User: Which surface of the FeoA domain protein from Eubacteriales does this nanobody cover?

Target: MRLSELERGRKARIVCLELEQTIVKRLMALGVIPGSPIEWIGSGPLKDPQIYRVRGCQFALRFEEAQRIRVEEMREGLCARLR

Starting nanobody: QVQLQESGGGLVQAGGSLRLSCAASGGISSINYMAWFRQAPGKAREFAAGIATVGGWTDYEDSVKGRFTISRDNAKNTMYLQMNSLKPEDTAVYYCAASKTVAAYGGFPESLVDYWGKGTQVTVSS

Folding the sequences together gives this model.
């Protein structure tokens, strides 16, 4: 799924960043890397910007940028079985 | 509470330079982005330049790119805006802004600002 499809209360993990190099470098500096858990915090008017959190750091993306990040949804039952 | 104090504004002739400072104090450990906004007479307040405190990258509005340089002194918790080649169109109240949210793209929406300074007037005469 795309990060832009992630809704409030759902958790996901980063799969890959399909973005230009400048934005990728910035995101990696914030700890937004493959395997990182990510959650949606909110958005501005007209759903732009999109606001996310990774490891306590809040950051903003344009909607188009959030469409270019692939994530996999984390299900509660699956997490419970792995513990 | 975070407090922001601007200084360095004033009157300057076109082509001249000014350096703005913004000293941050209080609970500054949560601040991840700092910026300068400006409000020209009769216009909305708009983003001019920003700096991420994590990662250290900078962003500039197109109209100031190449003329303005934003920087930060981590030891003093102070952000600077070096303004060169000033034009009458740069006349505005300049506001220091800080946020817990970092924009990964160029620019920063006013709605994400958590703390504002009181502003400092910059006037560029022709």
């Amino acid at each position: 799924m795309r990060l832009s499809e992630l809704e409030r209360g759902r958790k996901a993990r980063i799969v890959c960043l399909e973005l230009e190099q400048t934005i990728v470098k910035r995101l990696m500096a914030l700890g937004v890397i493959p395997g990182s858990p990510i959650e949606w915090i909110g958005s501005g008017p007209l759903k732009d910007p999109q606001i996310y959190r990774v490891r306590g750091c809040q950051f903003a993306l344009r909607f188009e940028e959030a469409q270019r990040i692939r994530v996999e949804e984390m299900r509660e039952g699956l997490c419970a079985r792995l513990r | 509470q975070v407090q922001l104090q601007e200084s360095g504004g004033g009157l300057v002739q076109a082509g001249g330079s000014l350096r703005l400072s913004c000293a941050a104090s209080g609970g500054i450990s949560s601040i991840n982005y700092m910026a300068w906004f400006r409000q020209a007479p009769g216009k909305a307040r708009e983003f001019a330049a920003g700096i991420a405190t994590v990662g250290g990258w900078t962003d500039y509005e197109d109209s100031v790119k190449g003329r303005f340089t934003i920087s930060r002194d981590n030891a003093k918790n102070t952000m600077y805006l070096q303004m060169n080649s000033l034009k009458p169109e740069d006349t505005a109240v300049y506001y220091c802004a800080a946020s817990k949210t970092v924009a990964a793209y160029g620019g920063f929406p006013e709605s994400l600002v958590d703390y504002w300074g009181k502003g400092t007037q910059v006037t560029v005469s022709s």

Advisor: It covers a helix carrying target R26, L27 and L30, a strand running from Q58 to L61, and nearby P49, I51, R62 and E65. The binder's CDR2 meets the helix, while CDR3 pairs its backbone with the strand and spreads side chains around it. Numbering is sequential along each chain, with no antibody scheme. Every structure and binding effect here is computed, not measured.

User: The starting design is the incumbent until a variant beats it. Does T58→L make it stickier to the target?

Advisor: No, it is predicted to be about equally sticky, so the incumbent stays. Binder T58 in CDR2 only grazes target R26, and leucine does the same, so the added hydrophobic bulk appears to go unused.

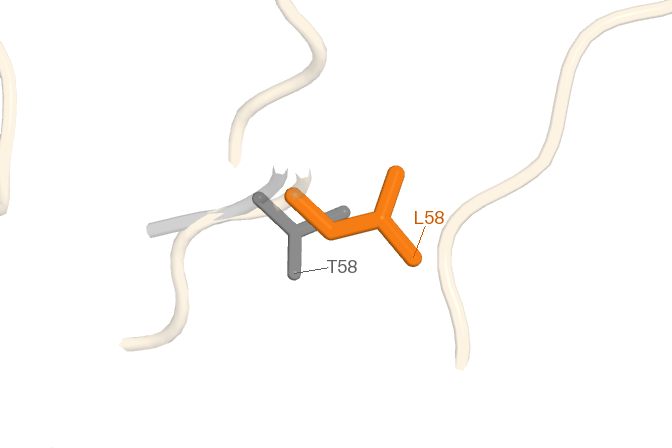
T58→L, with the old side chain gray and the new one orange; target residues, blue in these close-ups, are too distant to appear. Each close-up shows one of several predicted models, with close polar atoms joined by dashes; the text follows the consensus of the predictions, so the two can differ.

User: Is binding lost with Y105→L?

Advisor: Yes, predicted binding declines sharply. The CDR3 tyrosine lies against target P49, A60, L61, R62 and E65. Leucine keeps only L61 and R62, adding a backbone hydrogen bond to R26, while binder A104 loses target L27. A short, branched side chain probably cannot span this patch.

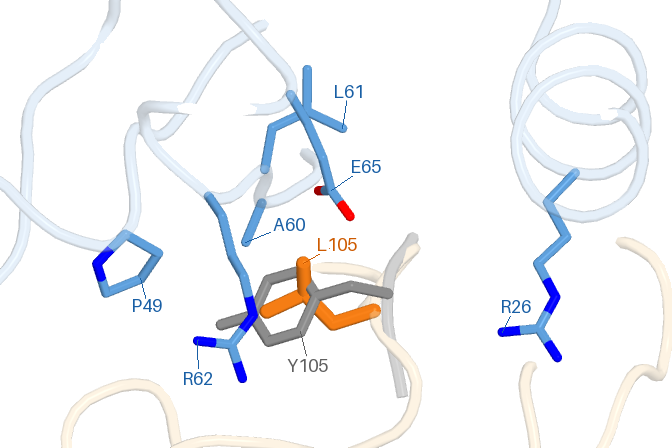
Y105→L with target R26, P49, A60, L61, R62 and E65.

User: Could A104→V cost the binder some of its grip?

Advisor: No, the modelled grip tightens, and this variant becomes the incumbent. Like alanine, valine at this CDR3 position touches target L27 and hydrogen-bonds to R26 through its backbone. It also packs against R26, although a backbone bond with A60 drops out. Its two extra methyl groups plausibly fill space beside the helix.

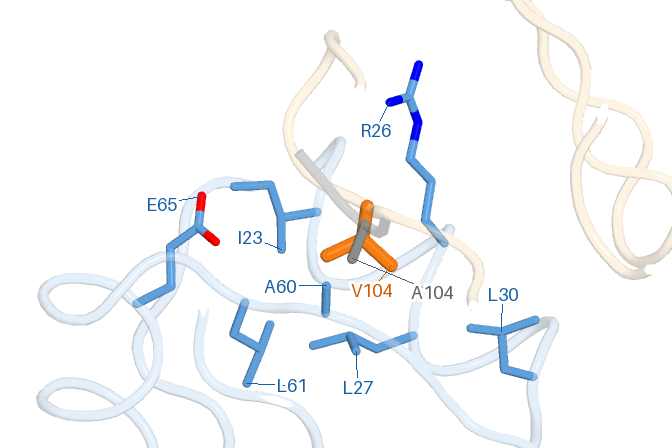
A104→V with target I23, R26, L27, L30, A60, L61 and E65.

User: With V104 carried forward, could T101→L weaken the interaction?

Advisor: Yes, it likely weakens it greatly. In CDR3, T101 hydrogen-bonds to target Q58 and nestles against Q58, F59 and A60. Leucine has no hydroxyl, loses that bond and leaves F59 and A60. It reaches target I51, but binder L112 loses its own contact there, so the new packing seems poor compensation.

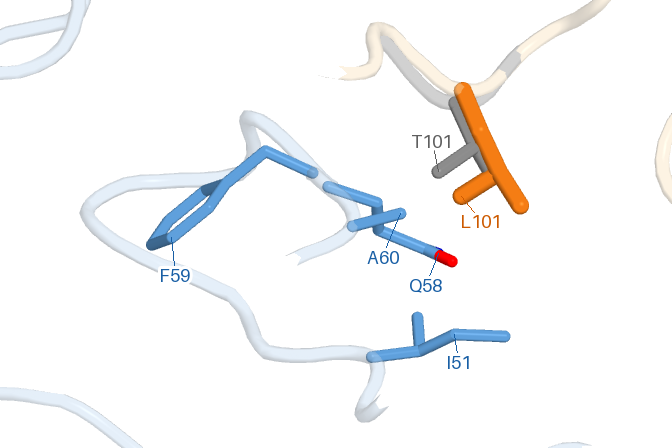
T101→L with target I51, Q58, F59 and A60.

User: Does the W57→Y variant bind less well than the incumbent?

Advisor: Yes, less well, by prediction. Both aromatic side chains rest on target R26 and L30 from CDR2, so the contacts alone do not explain the drop. Tryptophan's larger double ring may cover them more fully.

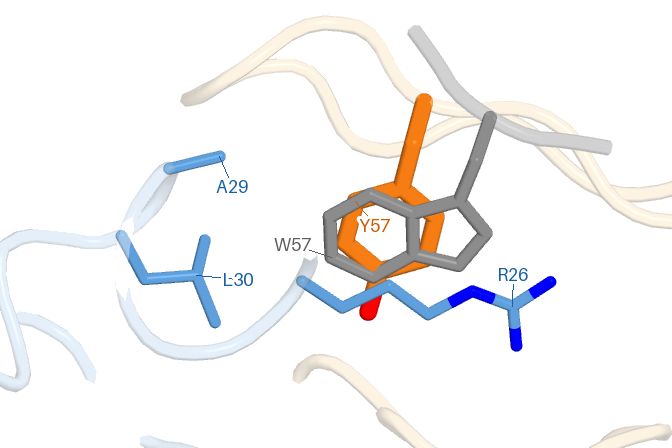
W57→Y with target R26, A29 and L30.

User: Is binding gained or reduced with Y105→M?

Advisor: Neither; predicted binding is essentially unchanged, and tyrosine stays. Methionine loses target E65 but keeps P49, A60, L61 and R62. Binder V104 picks up target F59 and L61, while T101 stops packing against Q58. A flexible nonpolar chain can apparently stand in for the ring if it covers much the same ground.

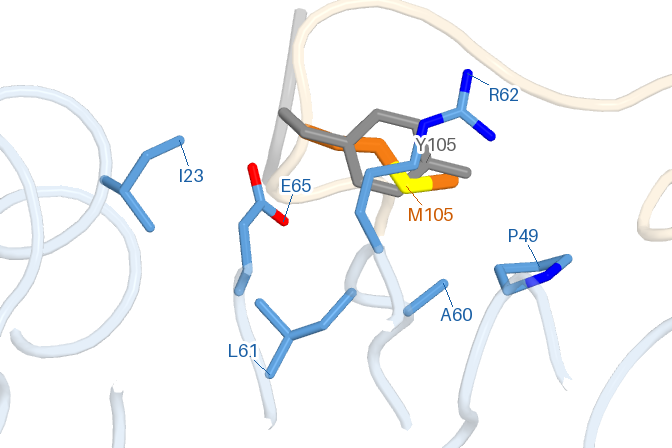
Y105→M with target I23, P49, A60, L61, R62 and E65.

User: Does Y105→R make the binder stickier?

Advisor: No, it is predicted to be less sticky. Arginine forms a salt bridge with target E65 but gives up all of tyrosine's packing. Binder T101 and V104 also lose their packing against target Q58 and R26, respectively. One charge pair seems unable to repay so much lost surface.

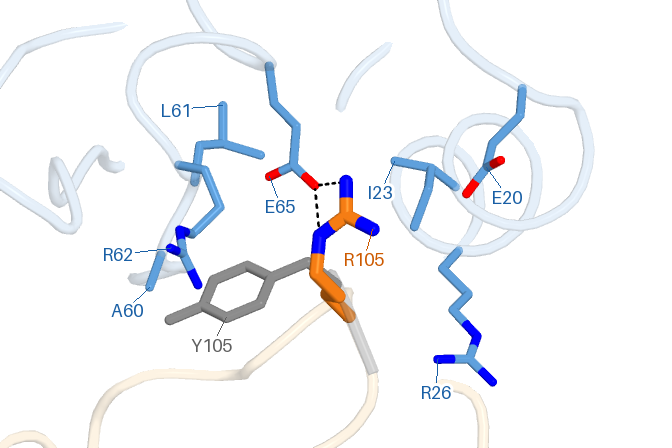
Y105→R with target E20, I23, R26, A60, L61, R62 and E65.

User: Is binding lost with L112→I?

Advisor: No, it is preserved in the prediction, though without a gain, so leucine stays. Late in CDR3, L112 touches target P49 and I51, whereas isoleucine touches only P49. That suggests the I51 contact contributes little on its own.

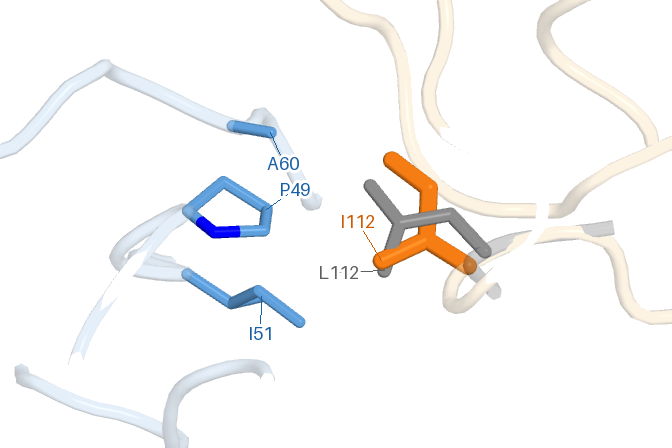
L112→I with target P49, I51 and A60.

User: Could W57→E cost the binder some grip?

Advisor: Yes, the modelled grip loosens a great deal. Glutamate still lies against target R26 and adds a salt bridge to it. However, both position 57 and binder V54 lose target L30, while V104 gains L61. Uncovering the hydrophobic L30 probably costs more than the charge pair returns.

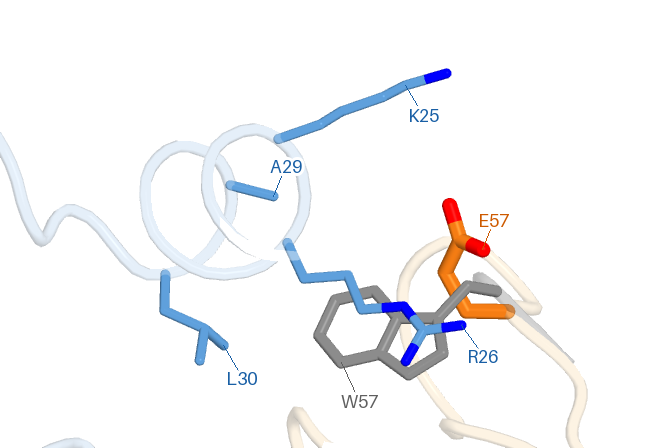
W57→E with target K25, R26, A29 and L30.

User: Could K100→N weaken the interaction?

Advisor: Unlikely; it should stay similar, and the incumbent stands. Lysine and asparagine at this CDR3 position both just brush target Q58, so the positive charge appears dispensable. Binder V104 gains target L61, with no evident benefit.

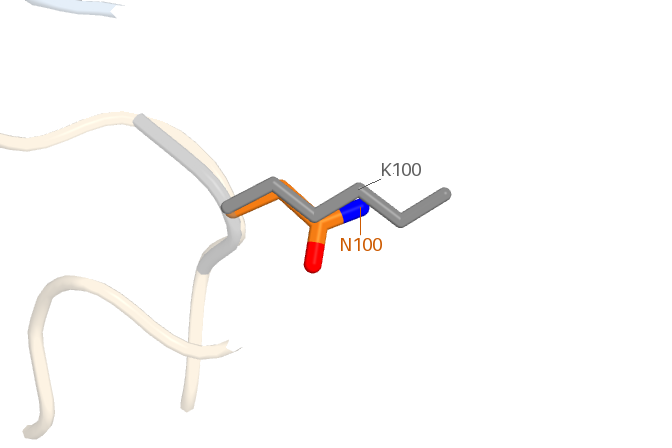
K100→N, with no target residue near enough to be drawn.

User: Does the W57→L variant bind less well than the incumbent?

Advisor: Yes, it is predicted to bind far less well. Leucine keeps target R26 but misses L30. As with glutamate, binder V54 also loses L30 and V104 gains L61. Being hydrophobic is apparently not enough here: only the aromatic side chains hold both helix residues, and tryptophan fares best.

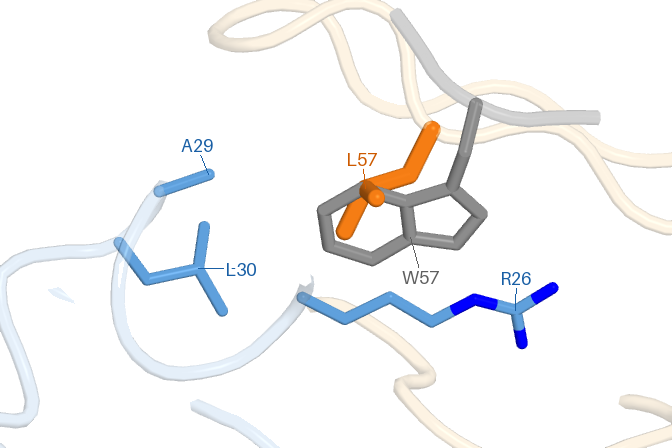
W57→L with target R26, A29 and L30.

User: Is binding gained or reduced with V102→H?

Advisor: Reduced, and heavily, in the prediction. Binder V102 in CDR3 sits against target L30 and F59, with backbone hydrogen bonds to the backbone of Q58 and A60. Histidine keeps all of these and adds C57, so lost contacts are not the explanation. A larger, polar ring may be uncomfortable between those hydrophobic residues.

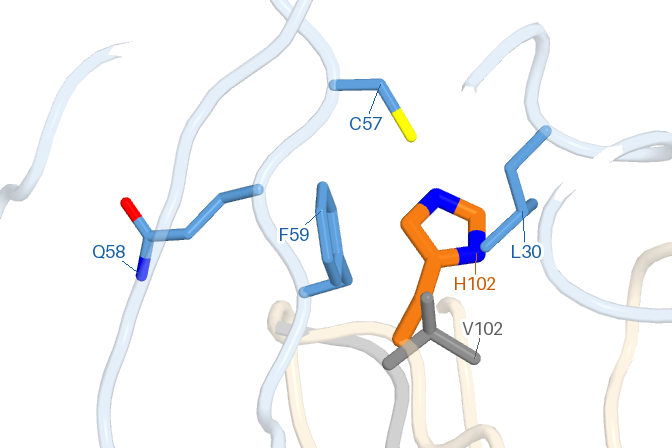
V102→H with target L30, C57, Q58 and F59.

User: Does T101→S make the binder stickier?

Advisor: No, it is predicted to be much less sticky. Serine keeps the hydrogen bond and packing with target Q58 but loses F59 and A60. It differs from threonine by one methyl group, so that methyl seems to matter greatly. Leucine loses the same two residues, suggesting that this spot needs threonine's compact, branched shape.

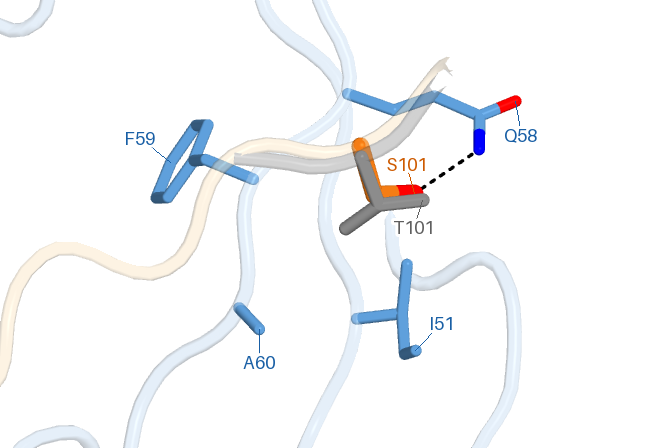
T101→S with target I51, Q58, F59 and A60.

User: Is binding lost with Y105→K?

Advisor: Yes, predicted binding declines steeply, and the binder shifts on the target. Lysine forms a salt bridge with target E20 and touches I23 and E65, leaving tyrosine's P49, A60, L61 and R62. Binder V104 also stops packing against target R26. As with arginine, the charge seems to draw the side chain off its patch.

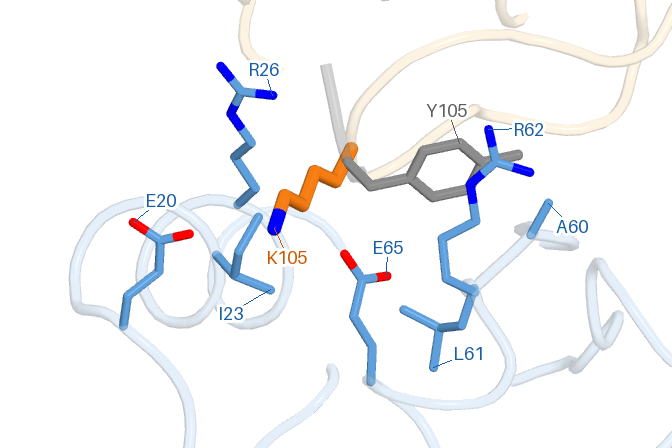
Y105→K with target E20, I23, R26, A60, L61, R62 and E65.

User: Could V54→I cost the binder some grip?

Advisor: No, the modelled grip stays about as before, and valine is kept. Both side chains touch target L30 from CDR2. The extra carbon finds no new partner, so either branched hydrophobic residue seems adequate.

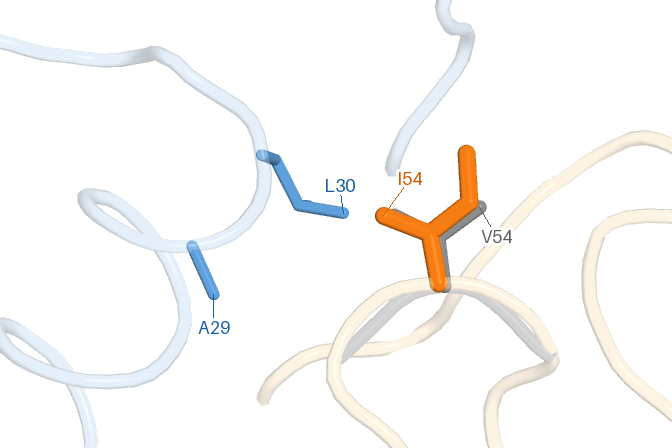
V54→I with target A29 and L30.

User: Could Y105→E weaken the interaction?

Advisor: Yes, it likely weakens it. Glutamate still touches target R62 and E65, adding a salt bridge to R62 and a hydrogen bond to its backbone. But it loses P49, A60 and L61 and puts a negative charge near E65, and binder T101 stops packing against target Q58. Lost coverage and repulsion probably outweigh the new bonds.

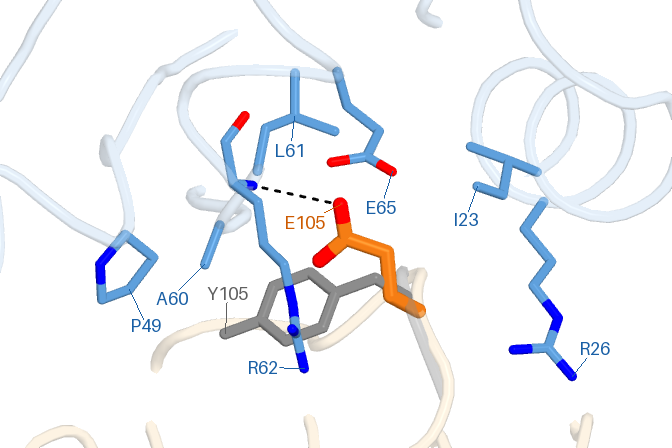
Y105→E with target I23, R26, P49, A60, L61, R62 and E65.

User: Does the V102→R variant bind less well than the incumbent?

Advisor: Yes, far less well, according to the prediction. Arginine keeps target L30 and the backbone bonds with Q58 and A60, but loses F59, and binder V54 loses target L30. Together with histidine, this suggests a site that needs something small and nonpolar, though size and polarity cannot be separated here.

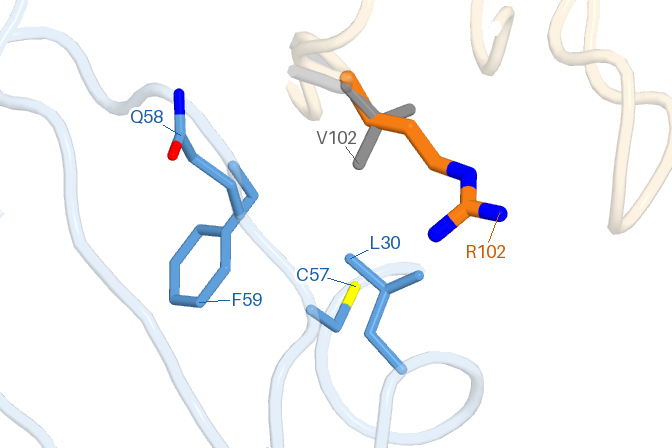
V102→R with target L30, C57, Q58 and F59.

User: Is binding gained or reduced with D59→R?

Advisor: Reduced, by a large predicted margin. Binder D59 in CDR2 forms a salt bridge with target R26, whereas arginine finds no lasting contact. V104's added contact with target L61 does not rescue it. The charge reversal removes an attraction and may introduce repulsion as well.

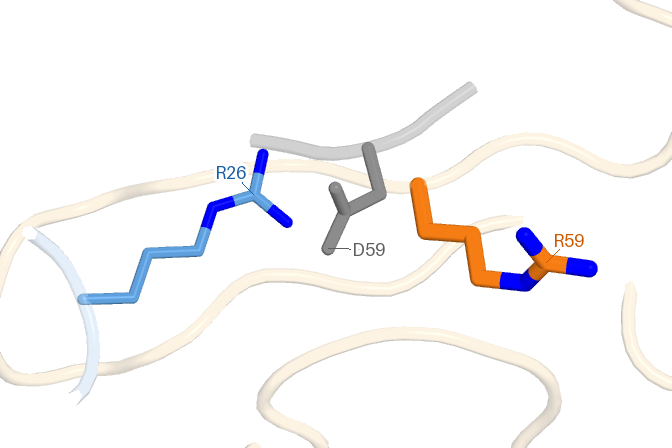
D59→R with target R26.

User: Does Y105→W make the binder stickier?

Advisor: Yes, it is predicted to be stickier, and it becomes the incumbent. Tryptophan keeps target P49, A60, L61 and R62 but loses E65, and binder V104 no longer packs against target R26. With no new partner, the contacts do not account for the gain. The broader ring may cover the same patch more closely than tyrosine or methionine does.

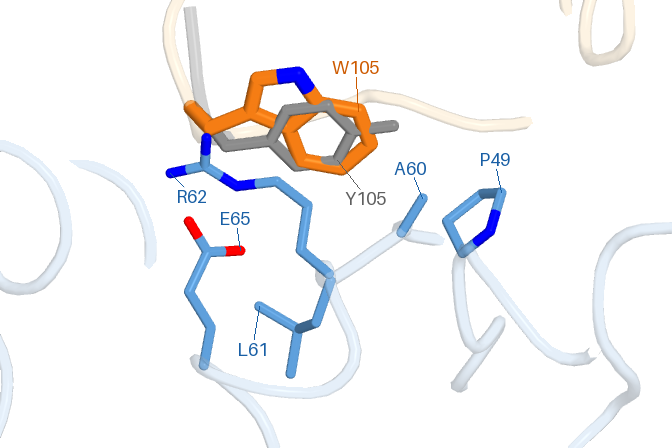
Y105→W with target P49, A60, L61, R62 and E65.

User: Which design comes out best overall?

Advisor: The one carrying A104→V + Y105→W. It is predicted to bind better than the starting nanobody, and its interface is modelled with confidence.

Final nanobody: QVQLQESGGGLVQAGGSLRLSCAASGGISSINYMAWFRQAPGKAREFAAGIATVGGWTDYEDSVKGRFTISRDNAKNTMYLQMNSLKPEDTAVYYCAASKTVAVWGGFPESLVDYWGKGTQVTVSS

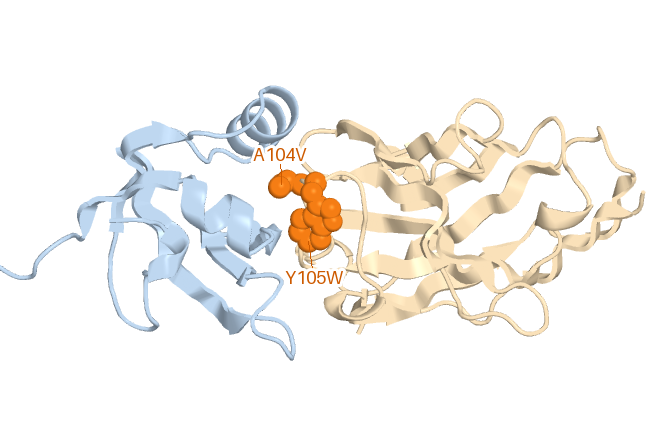
The final complex, with the target pale blue, the binder pale orange and the side chains changed by A104→V + Y105→W as orange spheres.

User: What does this target want from a binder?

Advisor: The predictions favor close, largely nonpolar packing around a few polar anchors. On the target helix, they favor tryptophan at binder position 57 to cover R26 and L30, aspartate at 59 to pair with R26, and valine over alanine at 104, beside L27. Along the target strand, they favor threonine at 101, which both hydrogen-bonds to Q58 and packs against F59 and A60, and a compact valine at 102, against L30 and F59.

Binder position 105 does best with a large, uncharged side chain spanning target P49, A60, L61 and R62: tryptophan first, then tyrosine or methionine. Binder positions 54, 58, 100 and 112 each tolerate the one mutation tried, without benefit.

The predictions argue against smaller side chains at 57, serine or leucine at 101, bulky polar residues at 102, a positive charge at 59, and leucine or a charged residue at 105. Wherever a new salt bridge comes at the expense of hydrophobic coverage, predicted binding falls.